The starting design was a 91-residue minibinder modelled against a DUF4242 domain-containing protein from Rhodohalobacter sp. SW132. All structures and binding outcomes described here were computed, and none was measured.

Target sequence: MPIYLPLKQYSNKKVPQNPKIYVMPKFVIERDLPGIHALNERDKKAAALNSYRAAKEIGPEIHWIHSYISKDKSHCVYVADNIDLVRKHADHADAPITNIFEIDYVLEITSSEGA

Starting binder sequence: DVRAYRDGDDIVIRARYDGDVDPSDVELFGAGVNVSADDIDVNVDADDPRTLYVYVYAPDADLEYLFVTVYDEDGSVRDIIEVDVRALPPQ

The binder's third strand lay along a target loop, where Gly30 formed backbone hydrogen bonds with the target's Tyr22 and Met24. Binder Leu28, Ile40 and Leu66 gathered around the target's Ile21, while binder Phe67 rested on the target's His63 and Val79. Binder Asp22, Glu64, Glu82 and Arg86 formed salt bridges with the target's Lys13, Lys26, Lys56 and Glu108, respectively. Each candidate carried mutations in the binder and was compared with the baseline, the best design up to that point.

## Candidate 1: position 25

Mutating aspartate 25 to glutamate brought no real change in predicted binding. In its loop, Asp25 had only grazed the target's Val15. The pose shifted, and the longer glutamate found no steady partner, so the baseline stood.

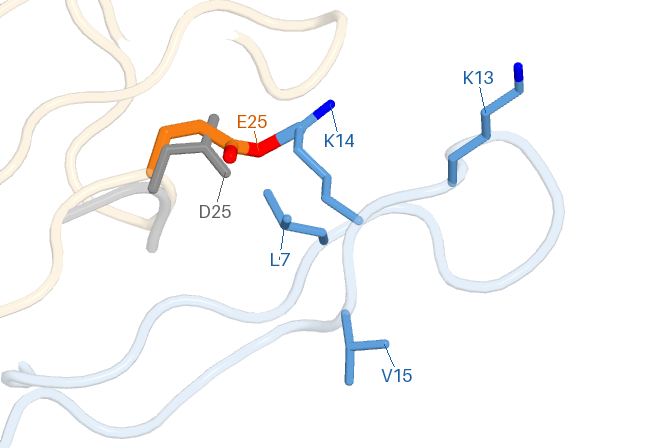
Aspartate 25 to glutamate near the target's Lys13, Lys14 and Val15, with the old side chain gray, the new one orange and target residues blue. These views use one predicted model apiece and draw its polar contacts as dashes; the text follows the consensus of the predictions, so the two can differ.

## Candidate 2: position 27

Glutamate 27 to glycine left an about equally good binder in the predictions. This third-strand glutamate had no stable target contact to lose. The candidate's pose was uncertain, however, which made the tie weak evidence, and it was not kept.

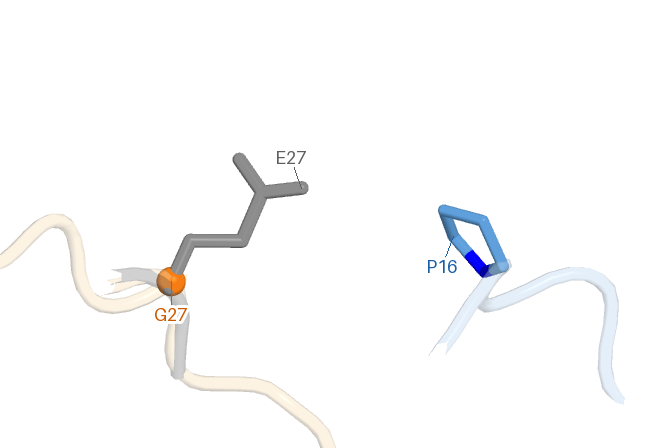
Glutamate 27 to glycine near the target's Pro16, overlaid on the baseline pose.

## Candidate 3: position 64

For glutamate 64 to tyrosine, predicted binding was down. From the sixth strand, Glu64 had formed a salt bridge with the target's Lys26, which a neutral tyrosine cannot do. That loss was a plausible cause, although no reliable pose emerged to confirm it.

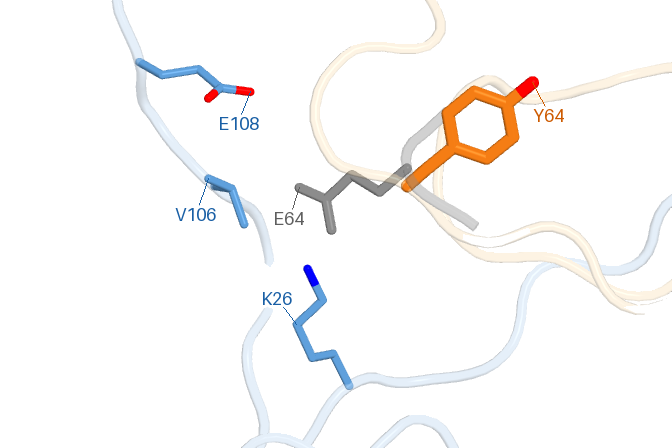
Glutamate 64 to tyrosine by the target's Lys26, Val106 and Glu108, overlaid on the baseline pose.

## Candidate 4: position 74

With aspartate 74 to glutamine, the computed result was level with the baseline. Neither side chain held the target from this loop. A shifted pose brought binder Phe67 onto the target's Ile65 and binder Ile80 onto its Lys56, without evident benefit, and the mutation was dropped.

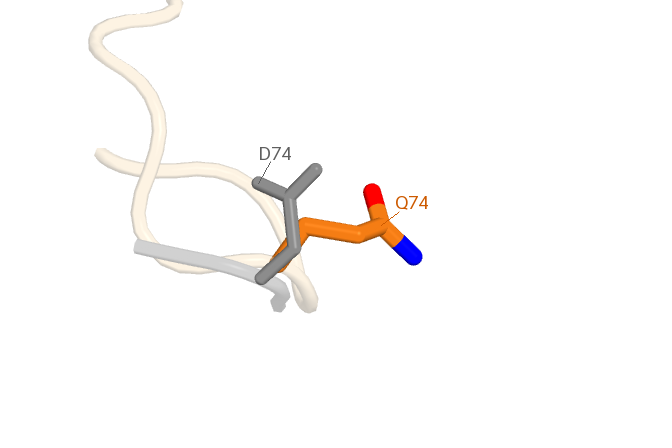
Aspartate 74 to glutamine, with no target residue close enough to draw.

## Candidate 5: position 35

Valine 35 to alanine made for a stronger predicted binder. The loop valine had packed against the target's Val23, which alanine scarcely reached. As the pose shifted, binder Glu27, Phe29 and Phe67 gained packing on the target's Tyr22, Glu61 and Ile65, respectively, while binder Glu82 lost packing on its His63. The smaller side chain may have let the binder settle more favorably. This became the baseline.

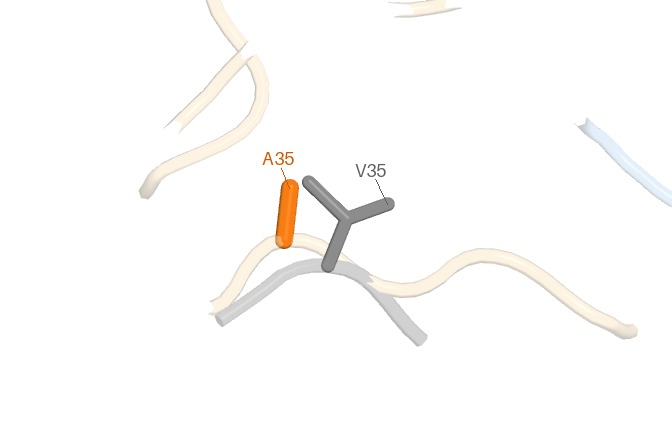
Valine 35 to alanine, with no target residue close enough to draw.

## Candidate 6: positions 53, 71 and 86

For tyrosine 53 to leucine, tyrosine 71 to phenylalanine and arginine 86 to glutamate together, modelled binding fell. The tyrosines had made little or no target contact, whereas Arg86 had paired with the target's Glu108. Charge reversal there could turn attraction into repulsion, but the pose was unresolved and no mutation was isolated.

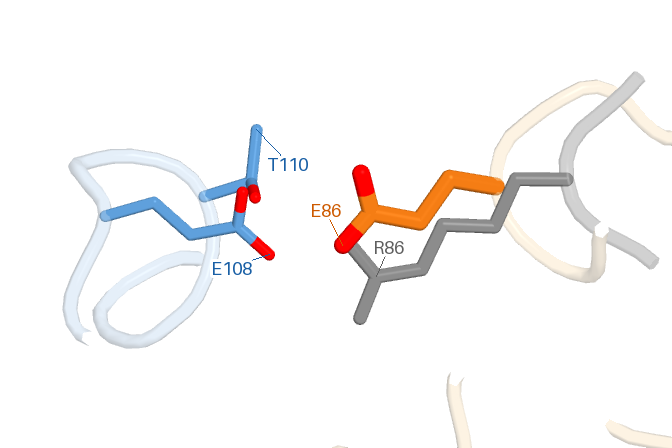
Arginine 86 to glutamate near the target's Glu108 and Thr110.

## Candidate 7: positions 23, 28 and 46

Combining proline 23 to asparagine, leucine 28 to valine and alanine 46 to valine gave a predicted regression. Val28 preserved leucine's packing on the target's Ile21 and its backbone hydrogen bond with the target's Tyr22, and the new loop residues only brushed the target. The pose moved, trading contacts such as binder Ile40 on the target's Lys20 for others such as binder Val44 on its Pro19. No single cause stood out.

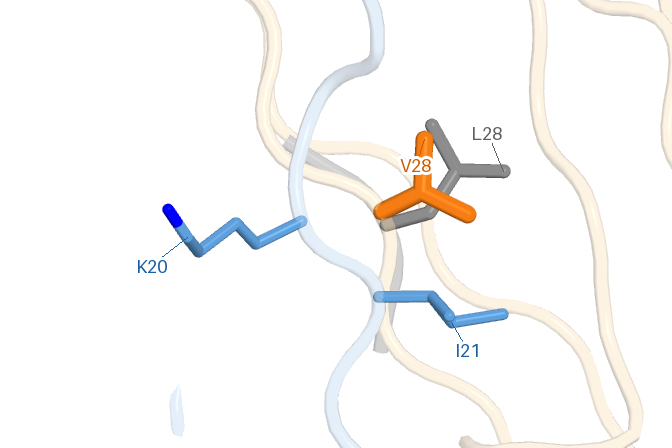
Leucine 28 to valine beside the target's Lys20 and Ile21.

## Candidate 8: position 67

Phenylalanine 67 to methionine left a much weaker binder in the model, with no dependable pose. From the sixth strand, the ring had packed against the target's Met24, His63, Ile65 and Val79. Methionine is also hydrophobic, but its narrow, flexible chain probably could not cover that patch as a flat ring did.

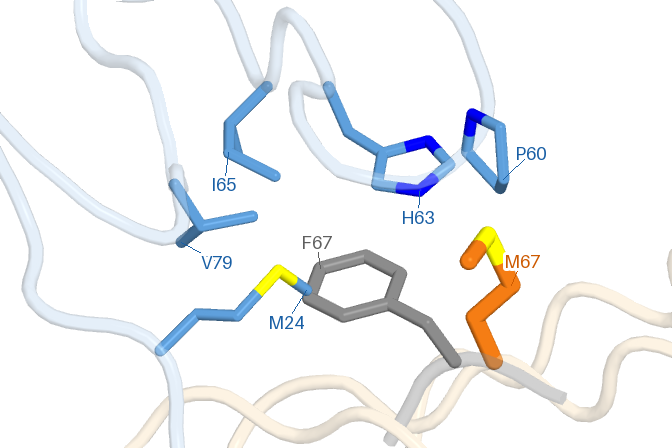
Phenylalanine 67 to methionine among the target's Met24, His63, Ile65 and Val79.

## Candidate 9: position 64

For glutamate 64 to isoleucine, predicted binding dropped sharply, and the binder could not be placed with confidence. Like tyrosine, isoleucine removed the charge facing the target's Lys26. Since both an aromatic and an aliphatic replacement fared worse, the salt bridge seemed to be what mattered.

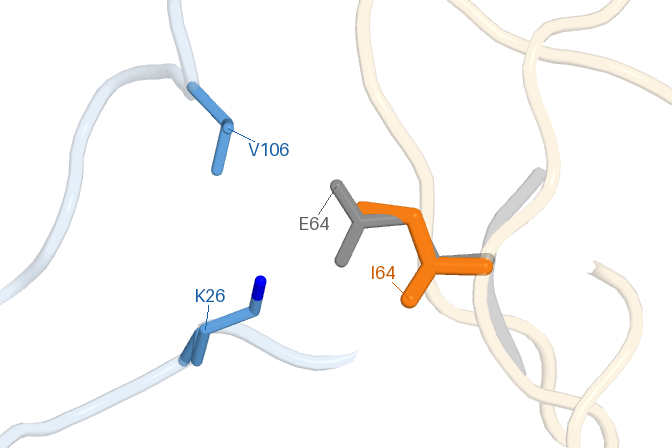
Glutamate 64 to isoleucine by the target's Lys26 and Val106, overlaid on the baseline pose.

## Candidate 10: position 31

Alanine 31 to tyrosine was a predicted improvement on the baseline. On the third strand, alanine had reached only the target's Val79, while tyrosine also packed against its Pro25 and Lys26. Aromatic rings sit well on proline and on lysine's hydrocarbon stem, which probably outweighed the contacts lost as the pose shifted, such as binder Val56 on the target's Ile21. The mutation was carried forward.

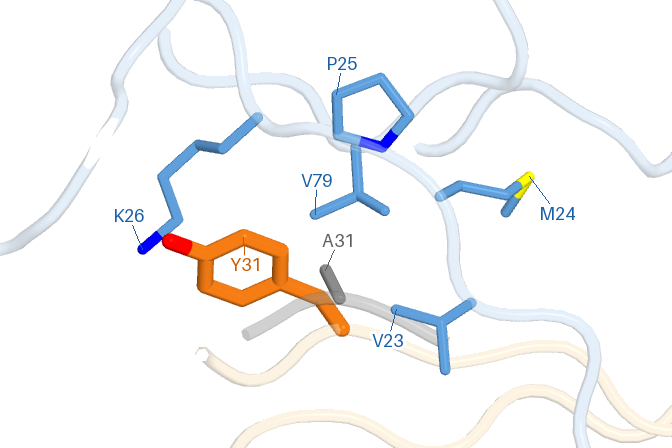
Alanine 31 to tyrosine beside the target's Pro25, Lys26 and Val79.

## Candidate 11: position 29

Phenylalanine 29 to isoleucine left a far weaker predicted binder. Phe29 had rested on the target's Tyr22, Met24 and Glu61, right beside the backbone pairing. Isoleucine branches close to the backbone and may have crowded this spot, but no trustworthy pose was available to show it.

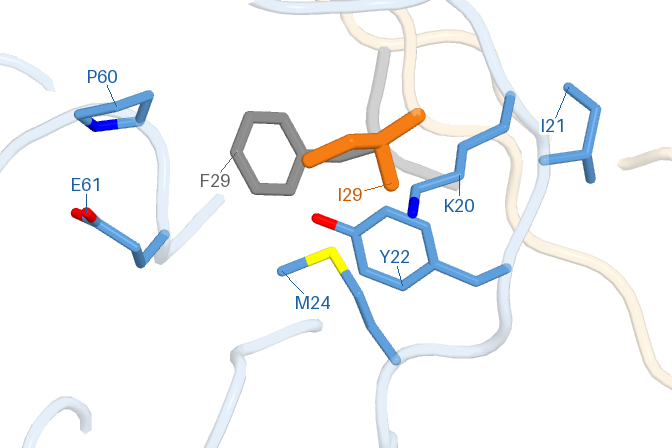
Phenylalanine 29 to isoleucine near the target's Tyr22, Met24 and Glu61.

## Candidate 12: position 29

For phenylalanine 29 to serine, computed binding was up. Serine still touched the target's Tyr22 and Met24 but gave up its Glu61, so the contacts did not explain the gain. The ring was evidently dispensable, suggesting that isoleucine's problem had been its branched shape. Ser29 joined the baseline.

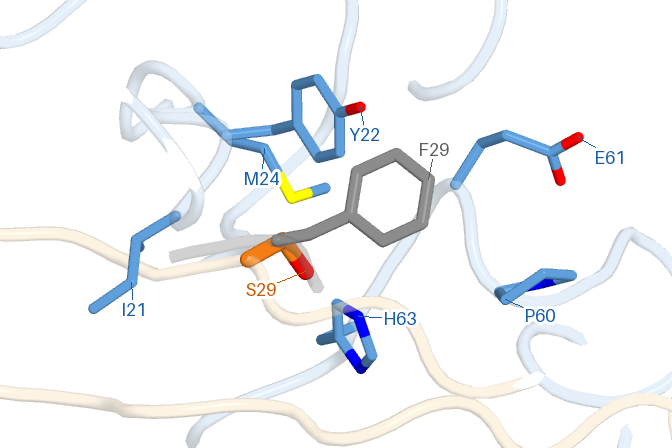
Phenylalanine 29 to serine near the target's Tyr22, Met24 and Glu61.

## Candidate 13: position 27

Glutamate 27 to valine produced no appreciable change in predicted binding and was not retained. In this baseline Glu27 packed on the target's Tyr22, while valine, in a shifted pose, held no steady contact. As with glycine, the result suggested that this side chain contributed little.

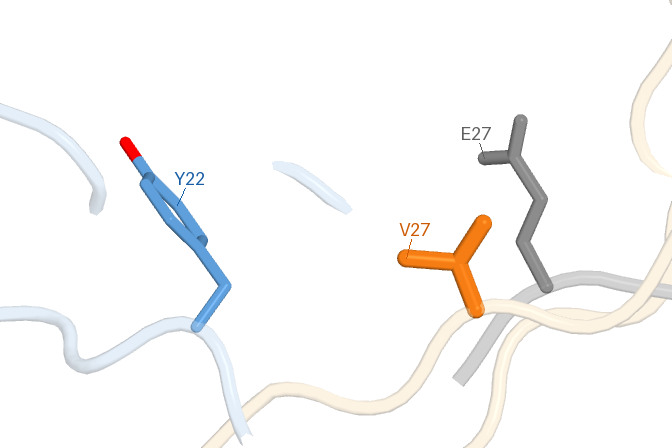
Glutamate 27 to valine beside the target's Tyr22.

## Candidate 14: position 82

Glutamate 82 to aspartate left the binder about as good in the model. The shorter acid on the seventh strand kept the salt bridge with the target's Lys56 and the hydrogen bond to its His63, losing only the packing on that histidine. The carboxylate seemed to matter more than its reach. The baseline stayed as it was.

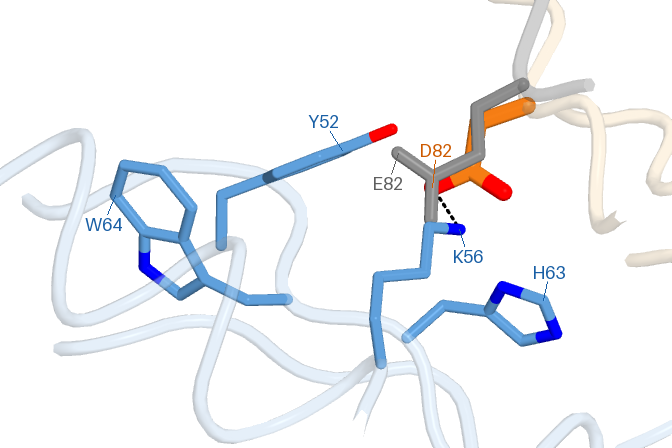
Glutamate 82 to aspartate near the target's Lys56 and His63.

## Candidate 15: position 28

For leucine 28 to glutamate, predicted binding fell steeply, and the pose became uncertain. Leu28 had packed on the target's Ile21 while its backbone bonded to the target's Tyr22. Burying a charge against isoleucine is costly, and that may have unsettled the adjacent backbone pairing too.

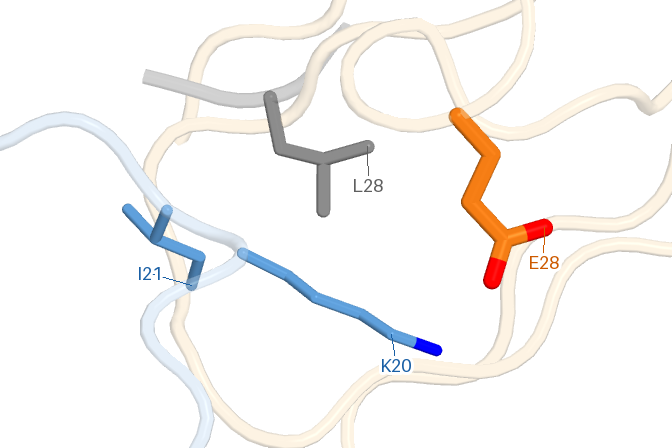
Leucine 28 to glutamate by the target's Lys20 and Ile21, overlaid on the baseline pose.

## Candidate 16: positions 25, 36 and 82

Together, aspartate 25 to glutamate, serine 36 to aspartate and glutamate 82 to aspartate improved on the baseline in the predictions. Loop positions 25 and 36 had no steady target contact before or after, and Asp82 kept its polar links to the target's Lys56 and His63. Binder Ile80 gained the target's Gly59 and binder Ser29 lost its Met24, just as with Asp82 alone, so the contacts left the gain unexplained. Glu25 and Asp82 had each been neutral earlier, but Asp36 was never tested alone. All three were carried forward.

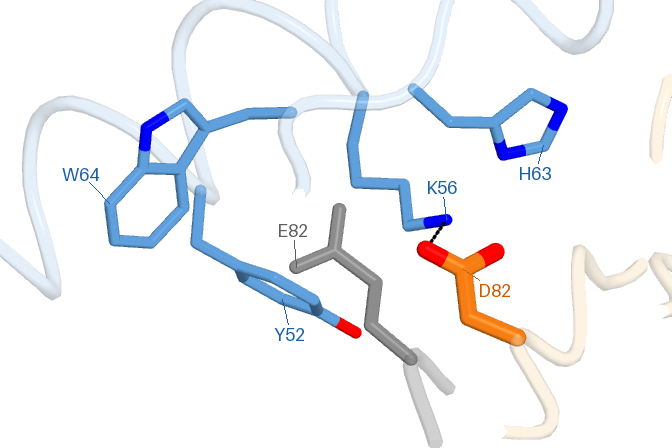
Glutamate 82 to aspartate, with the target's Tyr52, Lys56, His63 and Trp64.

## Candidate 17: positions 42, 65 and 69

Valine 42 to isoleucine, tyrosine 65 to tryptophan and threonine 69 to tryptophan left a much weaker predicted binder. Ile42 reached the target's Pro19, Trp65 stayed on its Ile65, and Trp69 added its Glu61 to the existing Pro60 contact. Yet the pose shifted, with binder Phe67 losing the target's Ile65 and binder Ile80 losing its Lys56 and Gly59. The combined bulk may have displaced more valuable packing.

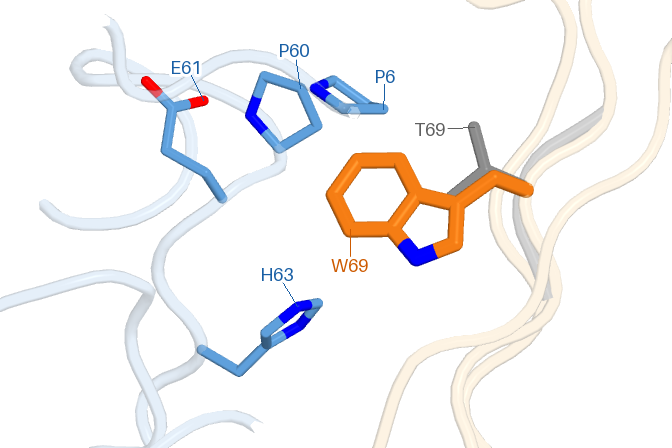
Threonine 69 to tryptophan near the target's Pro60, Glu61 and His63.

## Candidate 18: positions 30, 31 and 82

For glycine 30 to proline, tyrosine 31 to proline and aspartate 82 to isoleucine, modelled binding was far down, with no credible pose. Proline lacks a backbone NH and distorts strands, threatening Gly30's pairing with the target's Tyr22 and Met24. The Tyr31 ring and the acid facing the target's Lys56 were also gone. Any of these losses could have contributed.

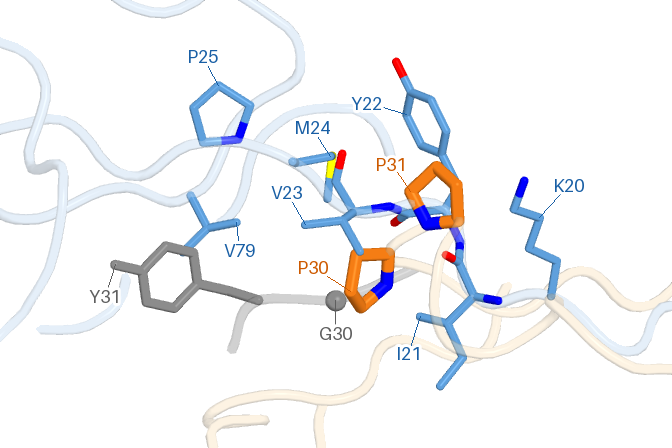
Glycine 30 and tyrosine 31 to proline along the target's Tyr22 to Pro25, overlaid on the baseline pose.

## Candidate 19: positions 41, 53 and 67

Aspartate 41 to serine, tyrosine 53 to phenylalanine and phenylalanine 67 to tyrosine gave a regression in predicted binding. Positions 41 and 53 stayed clear of the target. In a shifted pose, Tyr67 kept most of phenylalanine's contacts but lost the target's Ile65, and binder Asp82 lost its hydrogen bond to the target's His63. The added hydroxyl may have fitted poorly, though it was not tested alone.

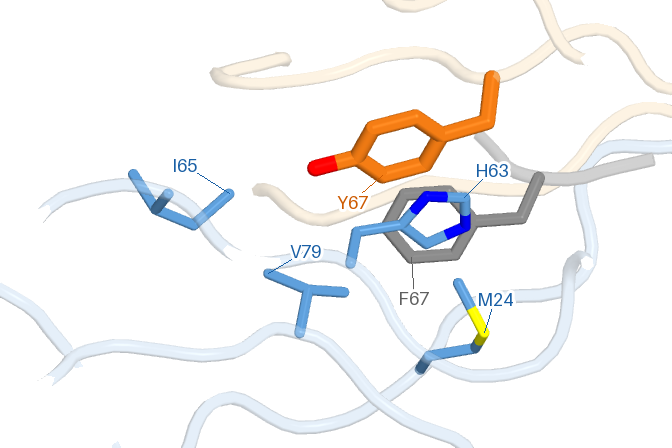
Phenylalanine 67 to tyrosine among the target's Met24, His63, Ile65 and Val79.

## The final design and what the predictions favored

Candidate 16 was the best overall, with a confidently modelled interface and far better predicted binding than the start. It carried Glu25, Ser29, Tyr31, Ala35, Asp36 and Asp82.

Final binder sequence: DVRAYRDGDDIVIRARYDGDVDPSEVELSGYGVNADADDIDVNVDADDPRTLYVYVYAPDADLEYLFVTVYDEDGSVRDIIDVDVRALPPQ

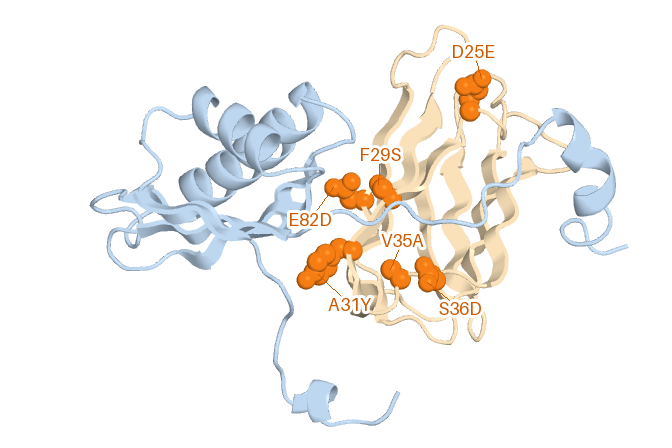
The final complex, with the target pale blue, the binder pale orange and side chains that differ from the start as orange spheres.

The predictions favored a binder strand whose backbone paired with the target's Tyr22 and Met24 through positions 28 and 30. Along that strand, they preferred leucine at 28 against the target's Ile21, a small serine at 29, and tyrosine at 31 over the target's Pro25, Lys26 and Val79, with alanine in the loop at 35. Phenylalanine at binder position 67 best suited the patch formed by the target's Met24, His63, Ile65 and Val79.

Around this core, the models favored glutamate at binder position 64 for the target's Lys26, either acid at 82 for its Lys56 and His63, and, less certainly, arginine at 86 for its Glu108. They disfavored a charge at 28, isoleucine at 29, methionine at 67 and uncharged replacements at 64. Combinations that put prolines in the pairing strand or tryptophans at 65 and 69 also fared poorly.